Designing a minibinder against a Rhizobium LmrA/YxaF-like protein

This site poses a problem of mixed chemistry: hydrophobic side chains lie among charged and polar ones on a mostly helical surface, so a binder has to cover the former without stranding the latter away from water. The target is a transcriptional regulator LmrA/YxaF-like C-terminal domain-containing protein from Rhizobium, possibly a single domain of it, and the binder is a three-helix protein of 63 residues.

Target sequence: MTLRETVLEGGSDDRPWLEIYADKIRDIAQNLAHRKRCVGLHLAYGADDETPAAKEAVRIFFLSLRDHLTAILARGLPSEIAEELATDALVRIEGATLMTAVFDESDAMERAIQAAILDATTASR

Starting binder: SLRERVVTLVGELFRDAKSMTPEEFEALIEKIRSLAASAEGEEKKELQEYVEDMVKMARILKQ

Modelled complex:
Amino acid sequence: MTLRETVLEGGSDDRPWLEIYADKIRDIAQNLAHRKRCVGLHLAYGADDETPAAKEAVRIFFLSLRDHLTAILARGLPSEIAEELATDALVRIEGATLMTAVFDESDAMERAIQAAILDATTASR
Amino acid sequence: SLRERVVTLVGELFRDAKSMTPEEFEALIEKIRSLAASAEGEEKKELQEYVEDMVKMARILKQ
Repeated sequence: MTLRETVLEGGSDDRPWLEIYADKIRDIAQNLAHRKRCVGLHLAYGADDETPAAKEAVRIFFLSLRDHLTAILARGLPSEIAEELATDALVRIEGATLMTAVFDESDAMERAIQAAILDATTASR
Repeated sequence: SLRERVVTLVGELFRDAKSMTPEEFEALIEKIRSLAASAEGEEKKELQEYVEDMVKMARILKQ
């Protein structure tokens, strides 16, 4: 028996961290979808000659996103799993941002959001 | 360059957000906005759009 399975079978919504995670994922994704581009990459890759300052800013931006999502997930999941899921969520959202920009449609982003939430829900069981 | 200065301050916004008071956070945002506004032409438009996109994300993460 695992504690995760026991808690999940109870069916109660005693996981405010999962609701916080879902809300935050949507907030991040909506900010990206608003502009049909990854805001953190736009200036850094649109600038002539990639400078060390621009590369560092991009690194800091994505580290901040990952660390924020990891901190939320770590409230209910082991830290190593939380970091993996946060990384996967960013991969899904950035990929969906690209698809939105290329194909002018938002269905990929909604699927990416739902998949990220499902991954965290599944891991918590 | 002005671009590098803007980008560097935006990096500080994300790096230091958790340790800043709300007043310090807003003051840094206004400093970044002022710096971007000092640009001219297409660079100004590009920098101001970048800054506003990044400020929205920084606020999401600070909540």

All structures and binding effects described here are predicted by computation, and none is measured at the bench. Each trial modifies the running best, initially the starting binder, and is compared with it. Residues belong to the binder unless marked as the target's.

Trial 1 makes G11Y in helix 1, where the glycine only grazes target I60. The substitution is predicted to be harmful and is dropped. The tyrosine lies against target E56, A57 and I60, while nearby F14 trades target S64 for target I60. A ring this large may crowd the gap between the helices.

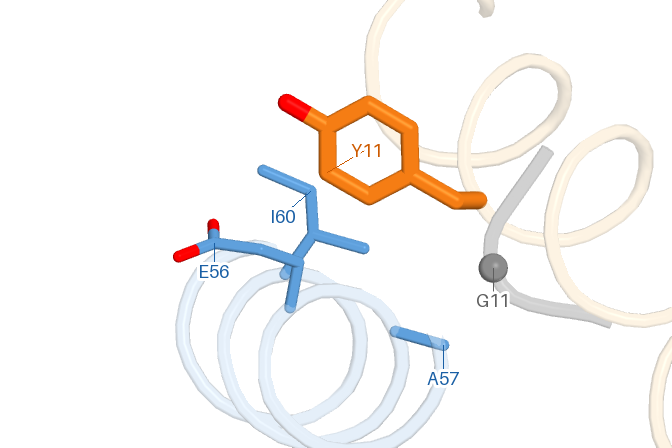
G11Y, with the old residue in gray, the new side chain in orange and target E56, A57 and I60 in blue. Throughout, dashed lines are the polar contacts of just the one model drawn; the text goes by what most predictions agree on, which may be fewer bonds.

Trial 2 makes D53E in helix 3. The aspartate forms a salt bridge with target R35 and rests against target V39. The change is predicted to be harmless but no improvement, so D53 stays. Glutamate keeps the salt bridge, which may explain why losing the V39 contact and some neighboring packing costs little.

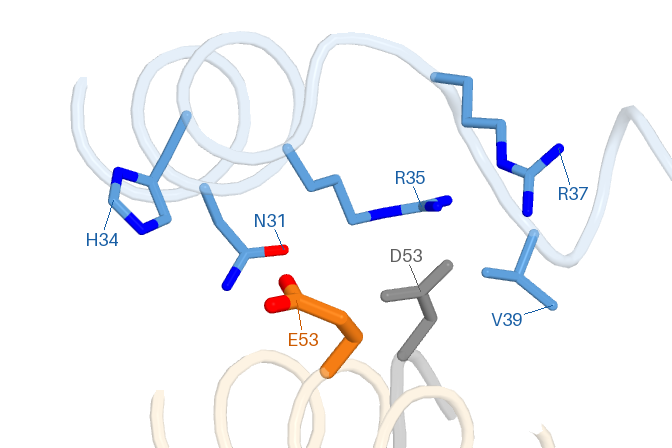
D53E beside target H34, R35, R37 and V39.

Trial 3 combines F14L/Y50R/M57R. F14 touches target F61 and S64, Y50 touches target L43, and M57 sits among target I28, N31, L32, F61 and L65. The calculation strongly disfavors the set, and it is discarded. No reliable bound arrangement emerges. Placing arginine in a largely hydrophobic patch is a plausible cause, though the substitutions cannot be judged separately.

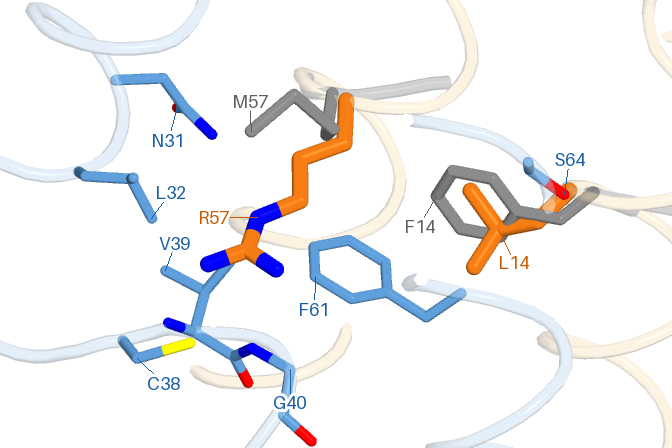
M57R and F14L, overlaid on the earlier design's pose, with target N31, L32, F61 and S64.

Trial 4 makes K18R/Y50D/K62F. Neither lysine has a lasting target contact, and Y50 leans on target L43. The combination is predicted to be helpful and becomes the running best. D50 still touches L43, and adds a salt bridge to target R37 and a hydrogen bond to target H42. The backbones of R18 and M20 hydrogen-bond to those of target R4 and L3, respectively, F25 settles against that leucine, and F62 brushes target L3 and S64. Either the charge pairing or the hold on the target's N-terminal segment could account for the gain.

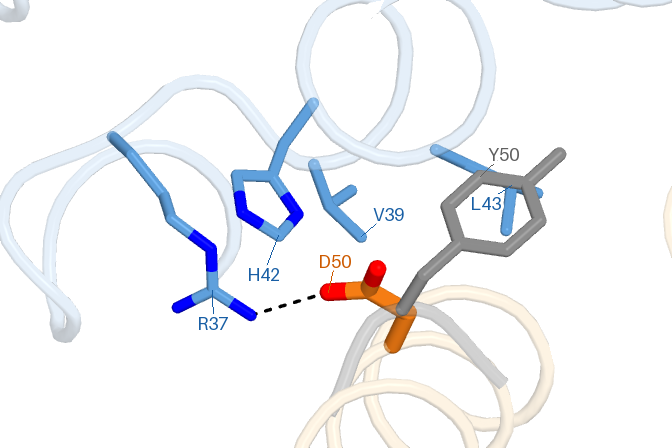
Y50D with target R37, V39, H42 and L43.

Trial 5 tests D53L/M57N. Here D53 contacts target N31, H34, R35 and V39, while M57 occupies the patch around target L32 and F61. The pair is predicted to be very harmful and is not kept. L53 touches target N31 and V39 but cannot form the salt bridge. N57 hydrogen-bonds to the backbone of target N31 yet leaves target I28, L32 and L65, and the N-terminal backbone bonds disappear. Both lost charge pairing and poorer hydrophobic coverage may contribute.

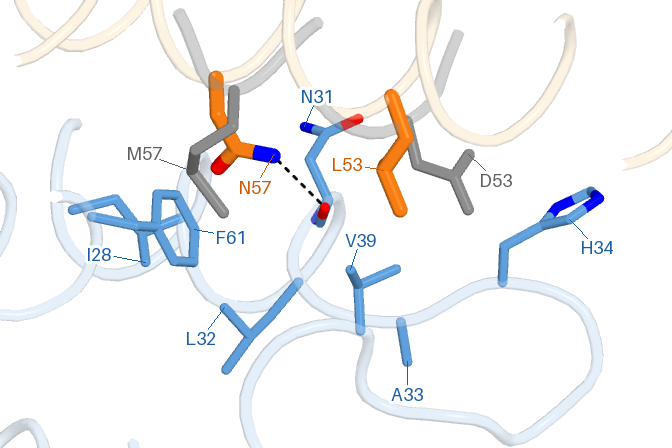
M57N and D53L near target N31, L32, H34, V39 and F61.

Trial 6 makes V7A/G11A in helix 1. V7 rests on target L43 and A54, and G11 lightly touches target A57 and I60. The calculation favors the pair, and both join the running best. A7 meets target A53 and A54, A11 meets target A57, and E4 gains hydrogen bonds to the backbone of target A53 and A54. Small, helix-favoring side chains probably fit closely against this alanine-rich surface, although neither substitution is tested alone.

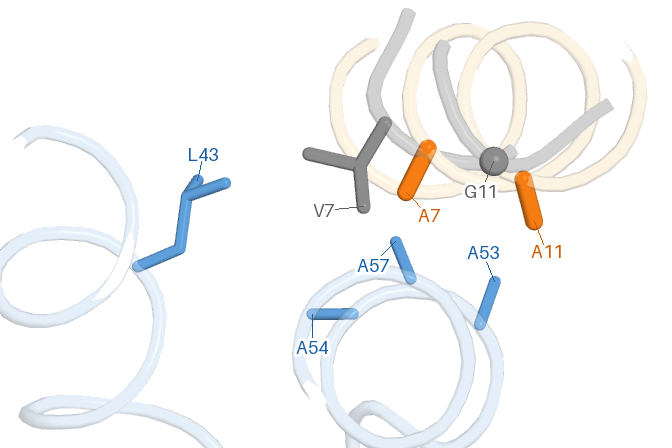
V7A and G11A facing target L43, A53, A54 and A57.

Trial 7 introduces T8I, at a threonine in marginal contact with target A53. It is disfavored by the calculation, so T8 remains. Isoleucine makes fuller contact with that alanine, but A7 loses target A53 and A54, and E4 loses its hydrogen bond to the latter. The added bulk seems to shift helix 1 out of its close fit.

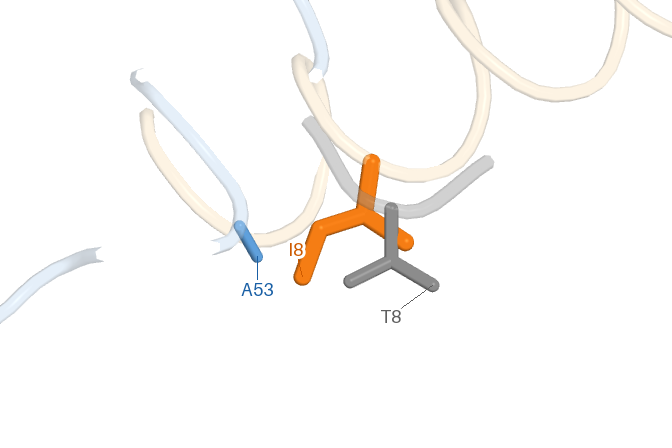
T8I next to target A53.

Trial 8 pairs E46G/L61S. E46 forms a salt bridge with target R37 and a hydrogen bond with target H42, while L61 nestles among target I28, S64, L65 and H68. This variant is strongly disfavored and set aside. It cannot be placed on the target with confidence, perhaps because helix 3 loses support at both ends and glycine also loosens the helix.

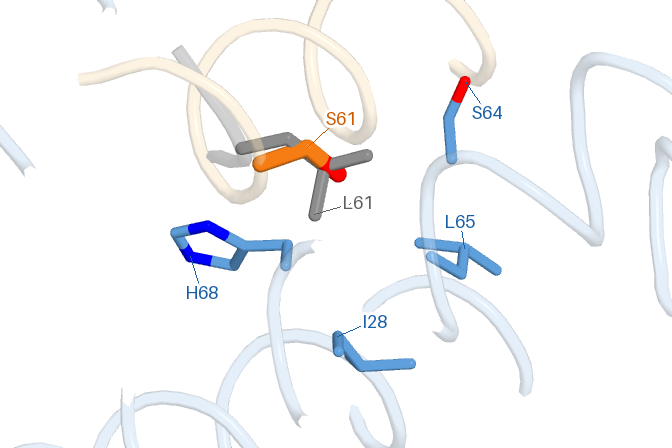
L61S with target I28, S64, L65 and H68.

Trial 9 makes D53L/I60M. D53 engages target H34, R35 and V39, and binder I60 touches target D27 and N31, with a backbone hydrogen bond to target K24. The pair is predicted to be harmful and is dropped. M60 keeps that bond and lies against target K24, D27 and I28, but L53 gives up the polar contacts with target H34 and R35. The N-terminal backbone bonds also go. As in trial 5, removing the acid is a suspect.

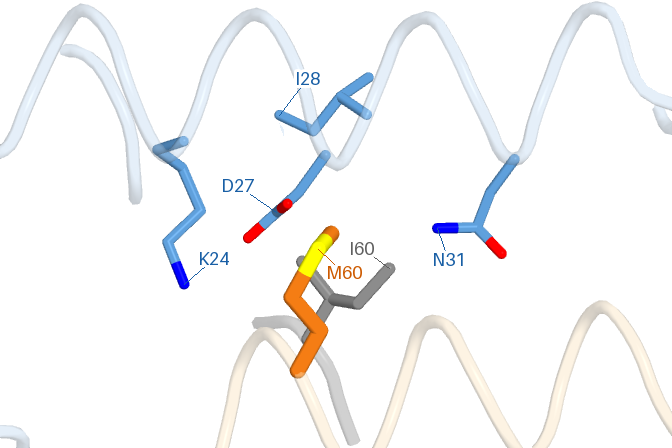
I60M among target K24, D27, I28 and N31.

Trial 10 tries F14W, where the phenylalanine lies on target F61 and S64. The calculation is essentially indifferent, and F14 is retained. Tryptophan touches the same residues, suggesting room for a larger aromatic ring but no reward for it.

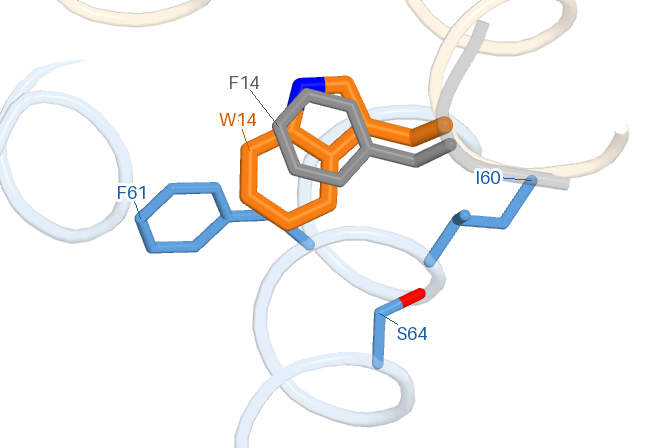
F14W beside target I60, F61 and S64.

Trial 11 combines F25D/I60F/F62Y. F25 in helix 2 covers target L3, binder I60 contacts target K24, D27 and N31, and F62 skims target L3 and S64. The set is predicted to be very harmful and is discarded. The modelled complex is too uncertain to show new contacts. A charge beside the target's leucine or crowding at position 60 could be responsible.

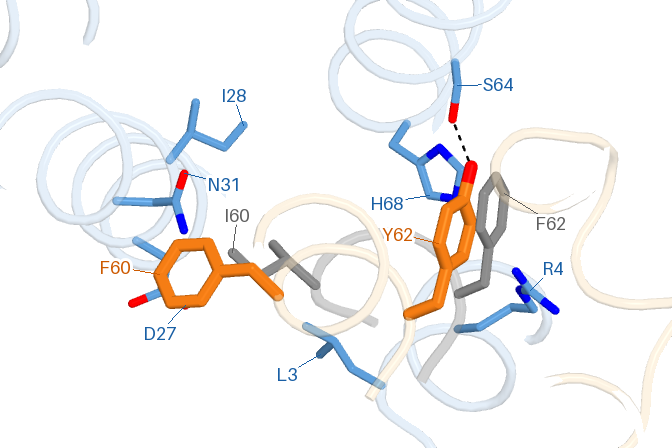
I60F and F62Y with target L3, D27, N31 and S64.

Trial 12 makes E4F. The glutamate touches target T51 and A53 and hydrogen-bonds to the backbone of target A53 and A54. The calculation disfavors the change, leaving E4 in place. Phenylalanine reaches target D49 and A54 but cannot make those bonds, and A7's packing and the salt bridge from R15 to target E56 are lost too. The glutamate probably positions helix 1 by capping the start of a target helix.

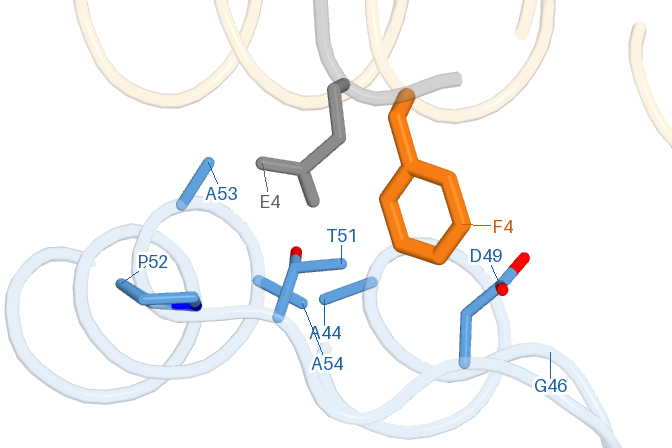
E4F near target D49, T51, A53 and A54.

Trial 13 tests D53E/Q63R. D53 contacts target H34, R35 and V39, whereas the terminal Q63 has no regular partner. The pair is predicted to be harmful and is not adopted. E53 keeps its salt bridge but loses target H34, R63 only grazes target E9, and the N-terminal backbone bonds vanish. Since D53E is harmless in trial 2, the cost may come from Q63R or from the changed background.

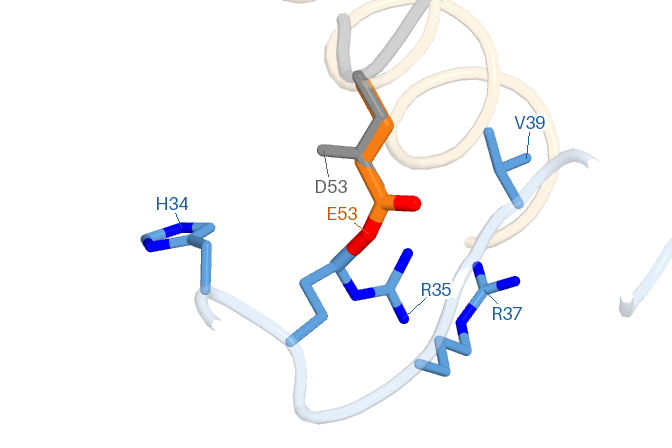
D53E with target H34, R35, R37 and V39.

Trial 14 makes R15Y/D53H/M54F. R15 and D53 form salt bridges with target E56 and R35, respectively, and M54 sits against target V39, L43 and F61. The set is disfavored, and the running best stands. Y15 touches target I60, H53 touches target H34 and R35, and F54 retains target V39 and F61. The new rings apparently fail to make up for the lost salt bridges.

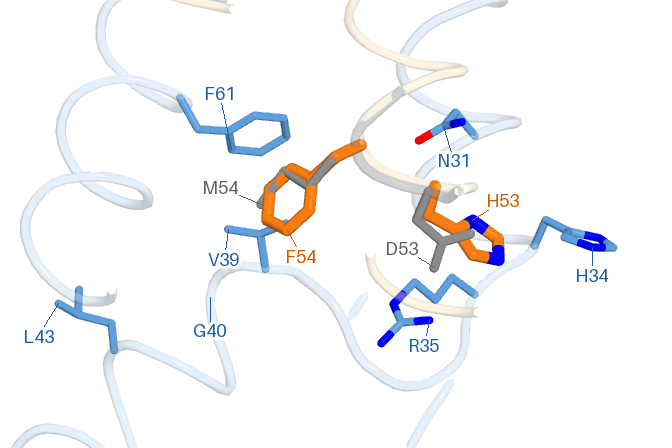
D53H and M54F facing target H34, R35, V39 and F61.

Trial 15 combines P22I/K56R/L61Y. P22 touches target L3, K56 touches target N31, and L61 lies among target I28, S64, L65 and H68. The calculation strongly disfavors the variant, which is dropped. I22 reaches target T2 and L3, but the backbone bonds there are lost. R56 brings positive charge close to target R35, and Y61 loses target I28 and S64. Repulsion, poorer fit and a disturbed N-terminal contact are all possible causes.

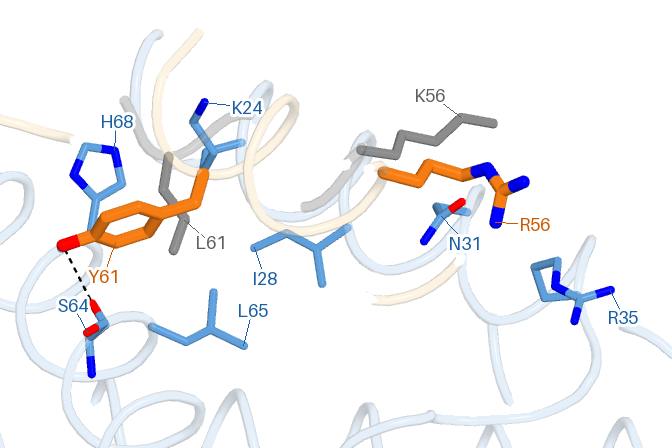
L61Y and K56R with target N31, R35, L65 and H68.

Trial 16 makes F14Q/P22K/M57Y. F14 contacts target F61 and S64, P22 contacts target L3, and M57 fills the patch around target L32 and F61. The set is predicted to be very harmful and is not kept. No dependable placement on the target results, so contacts cannot explain the outcome, though polar side chains at 14 and 22 may suit their hydrophobic partners poorly.

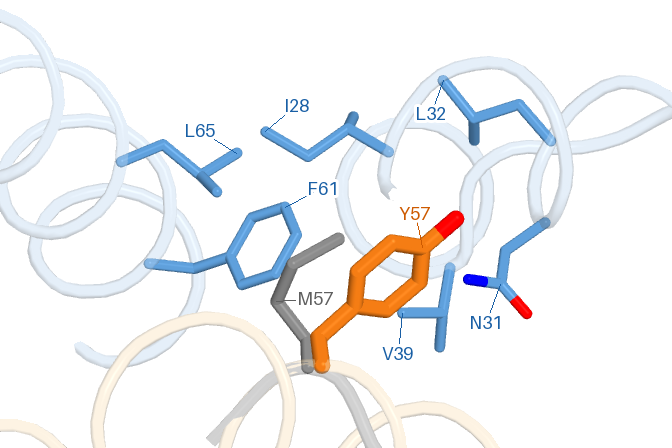
M57Y among target I28, N31, L32, V39, F61 and L65.

Trial 17 makes M57Y alone, replacing the methionine that touches target I28, N31, L32, F61 and L65. It is predicted to be helpful and enters the running best. Tyrosine lies against target L32, V39 and F61 and hydrogen-bonds to target N31, while D53 gains a salt bridge to target R37. A ring with a polar tip seems to suit this hydrophobic patch and its polar rim. The loss in trial 16 therefore probably stems from F14Q, P22K or their interplay with the tyrosine.

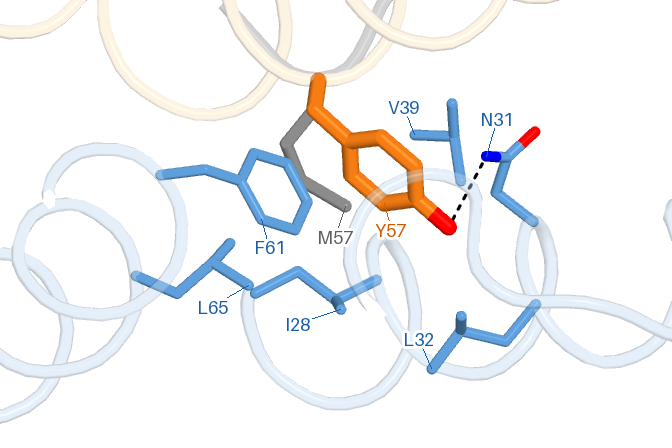
M57Y with target N31, L32, V39 and F61.

The overall best design carries V7A/G11A/K18R/Y50D/M57Y/K62F. The calculation strongly favors it over the starting binder and models its interface with confidence.

Final binder: SLRERVATLVAELFRDARSMTPEEFEALIEKIRSLAASAEGEEKKELQEDVEDMVKYARILFQ

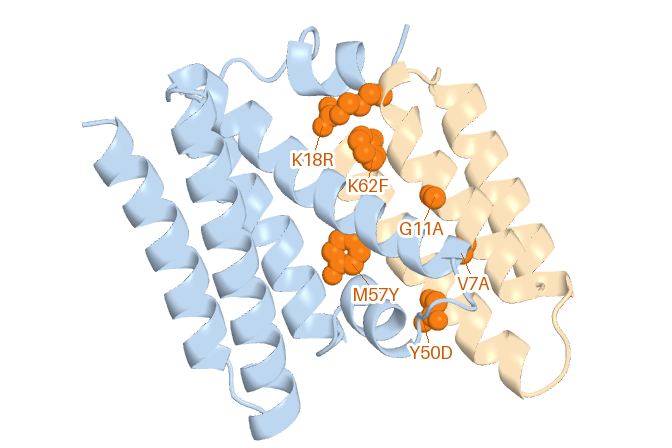
The final complex, with the target in pale blue, the binder in pale orange and side chains that differ from the start as orange spheres.

The predictions favor a binder with a hydrophobic center: F14 (or tryptophan), M54 and Y57 around target F61, with the tyrosine also bonding to target N31, and L61 against target S64, L65 and H68. Beside this center, they favor acids at 46, 50 and 53, facing target H42, R37 and R35. Helix 1 does best with alanines at 7 and 11, E4 bonded to the target backbone and R15 paired with target E56. R18, M20 and the hydrophobic F25 hold the target's N-terminal segment.

Single substitutions argue against bulky side chains at 8 and 11 and against an aromatic ring in place of E4. Combined substitutions, whose individual effects are less certain, argue against removing the acid at 53, putting short polar or charged residues into the hydrophobic contacts, enlarging 60 or 61 to an aromatic ring, and bringing positive charge close to target R35.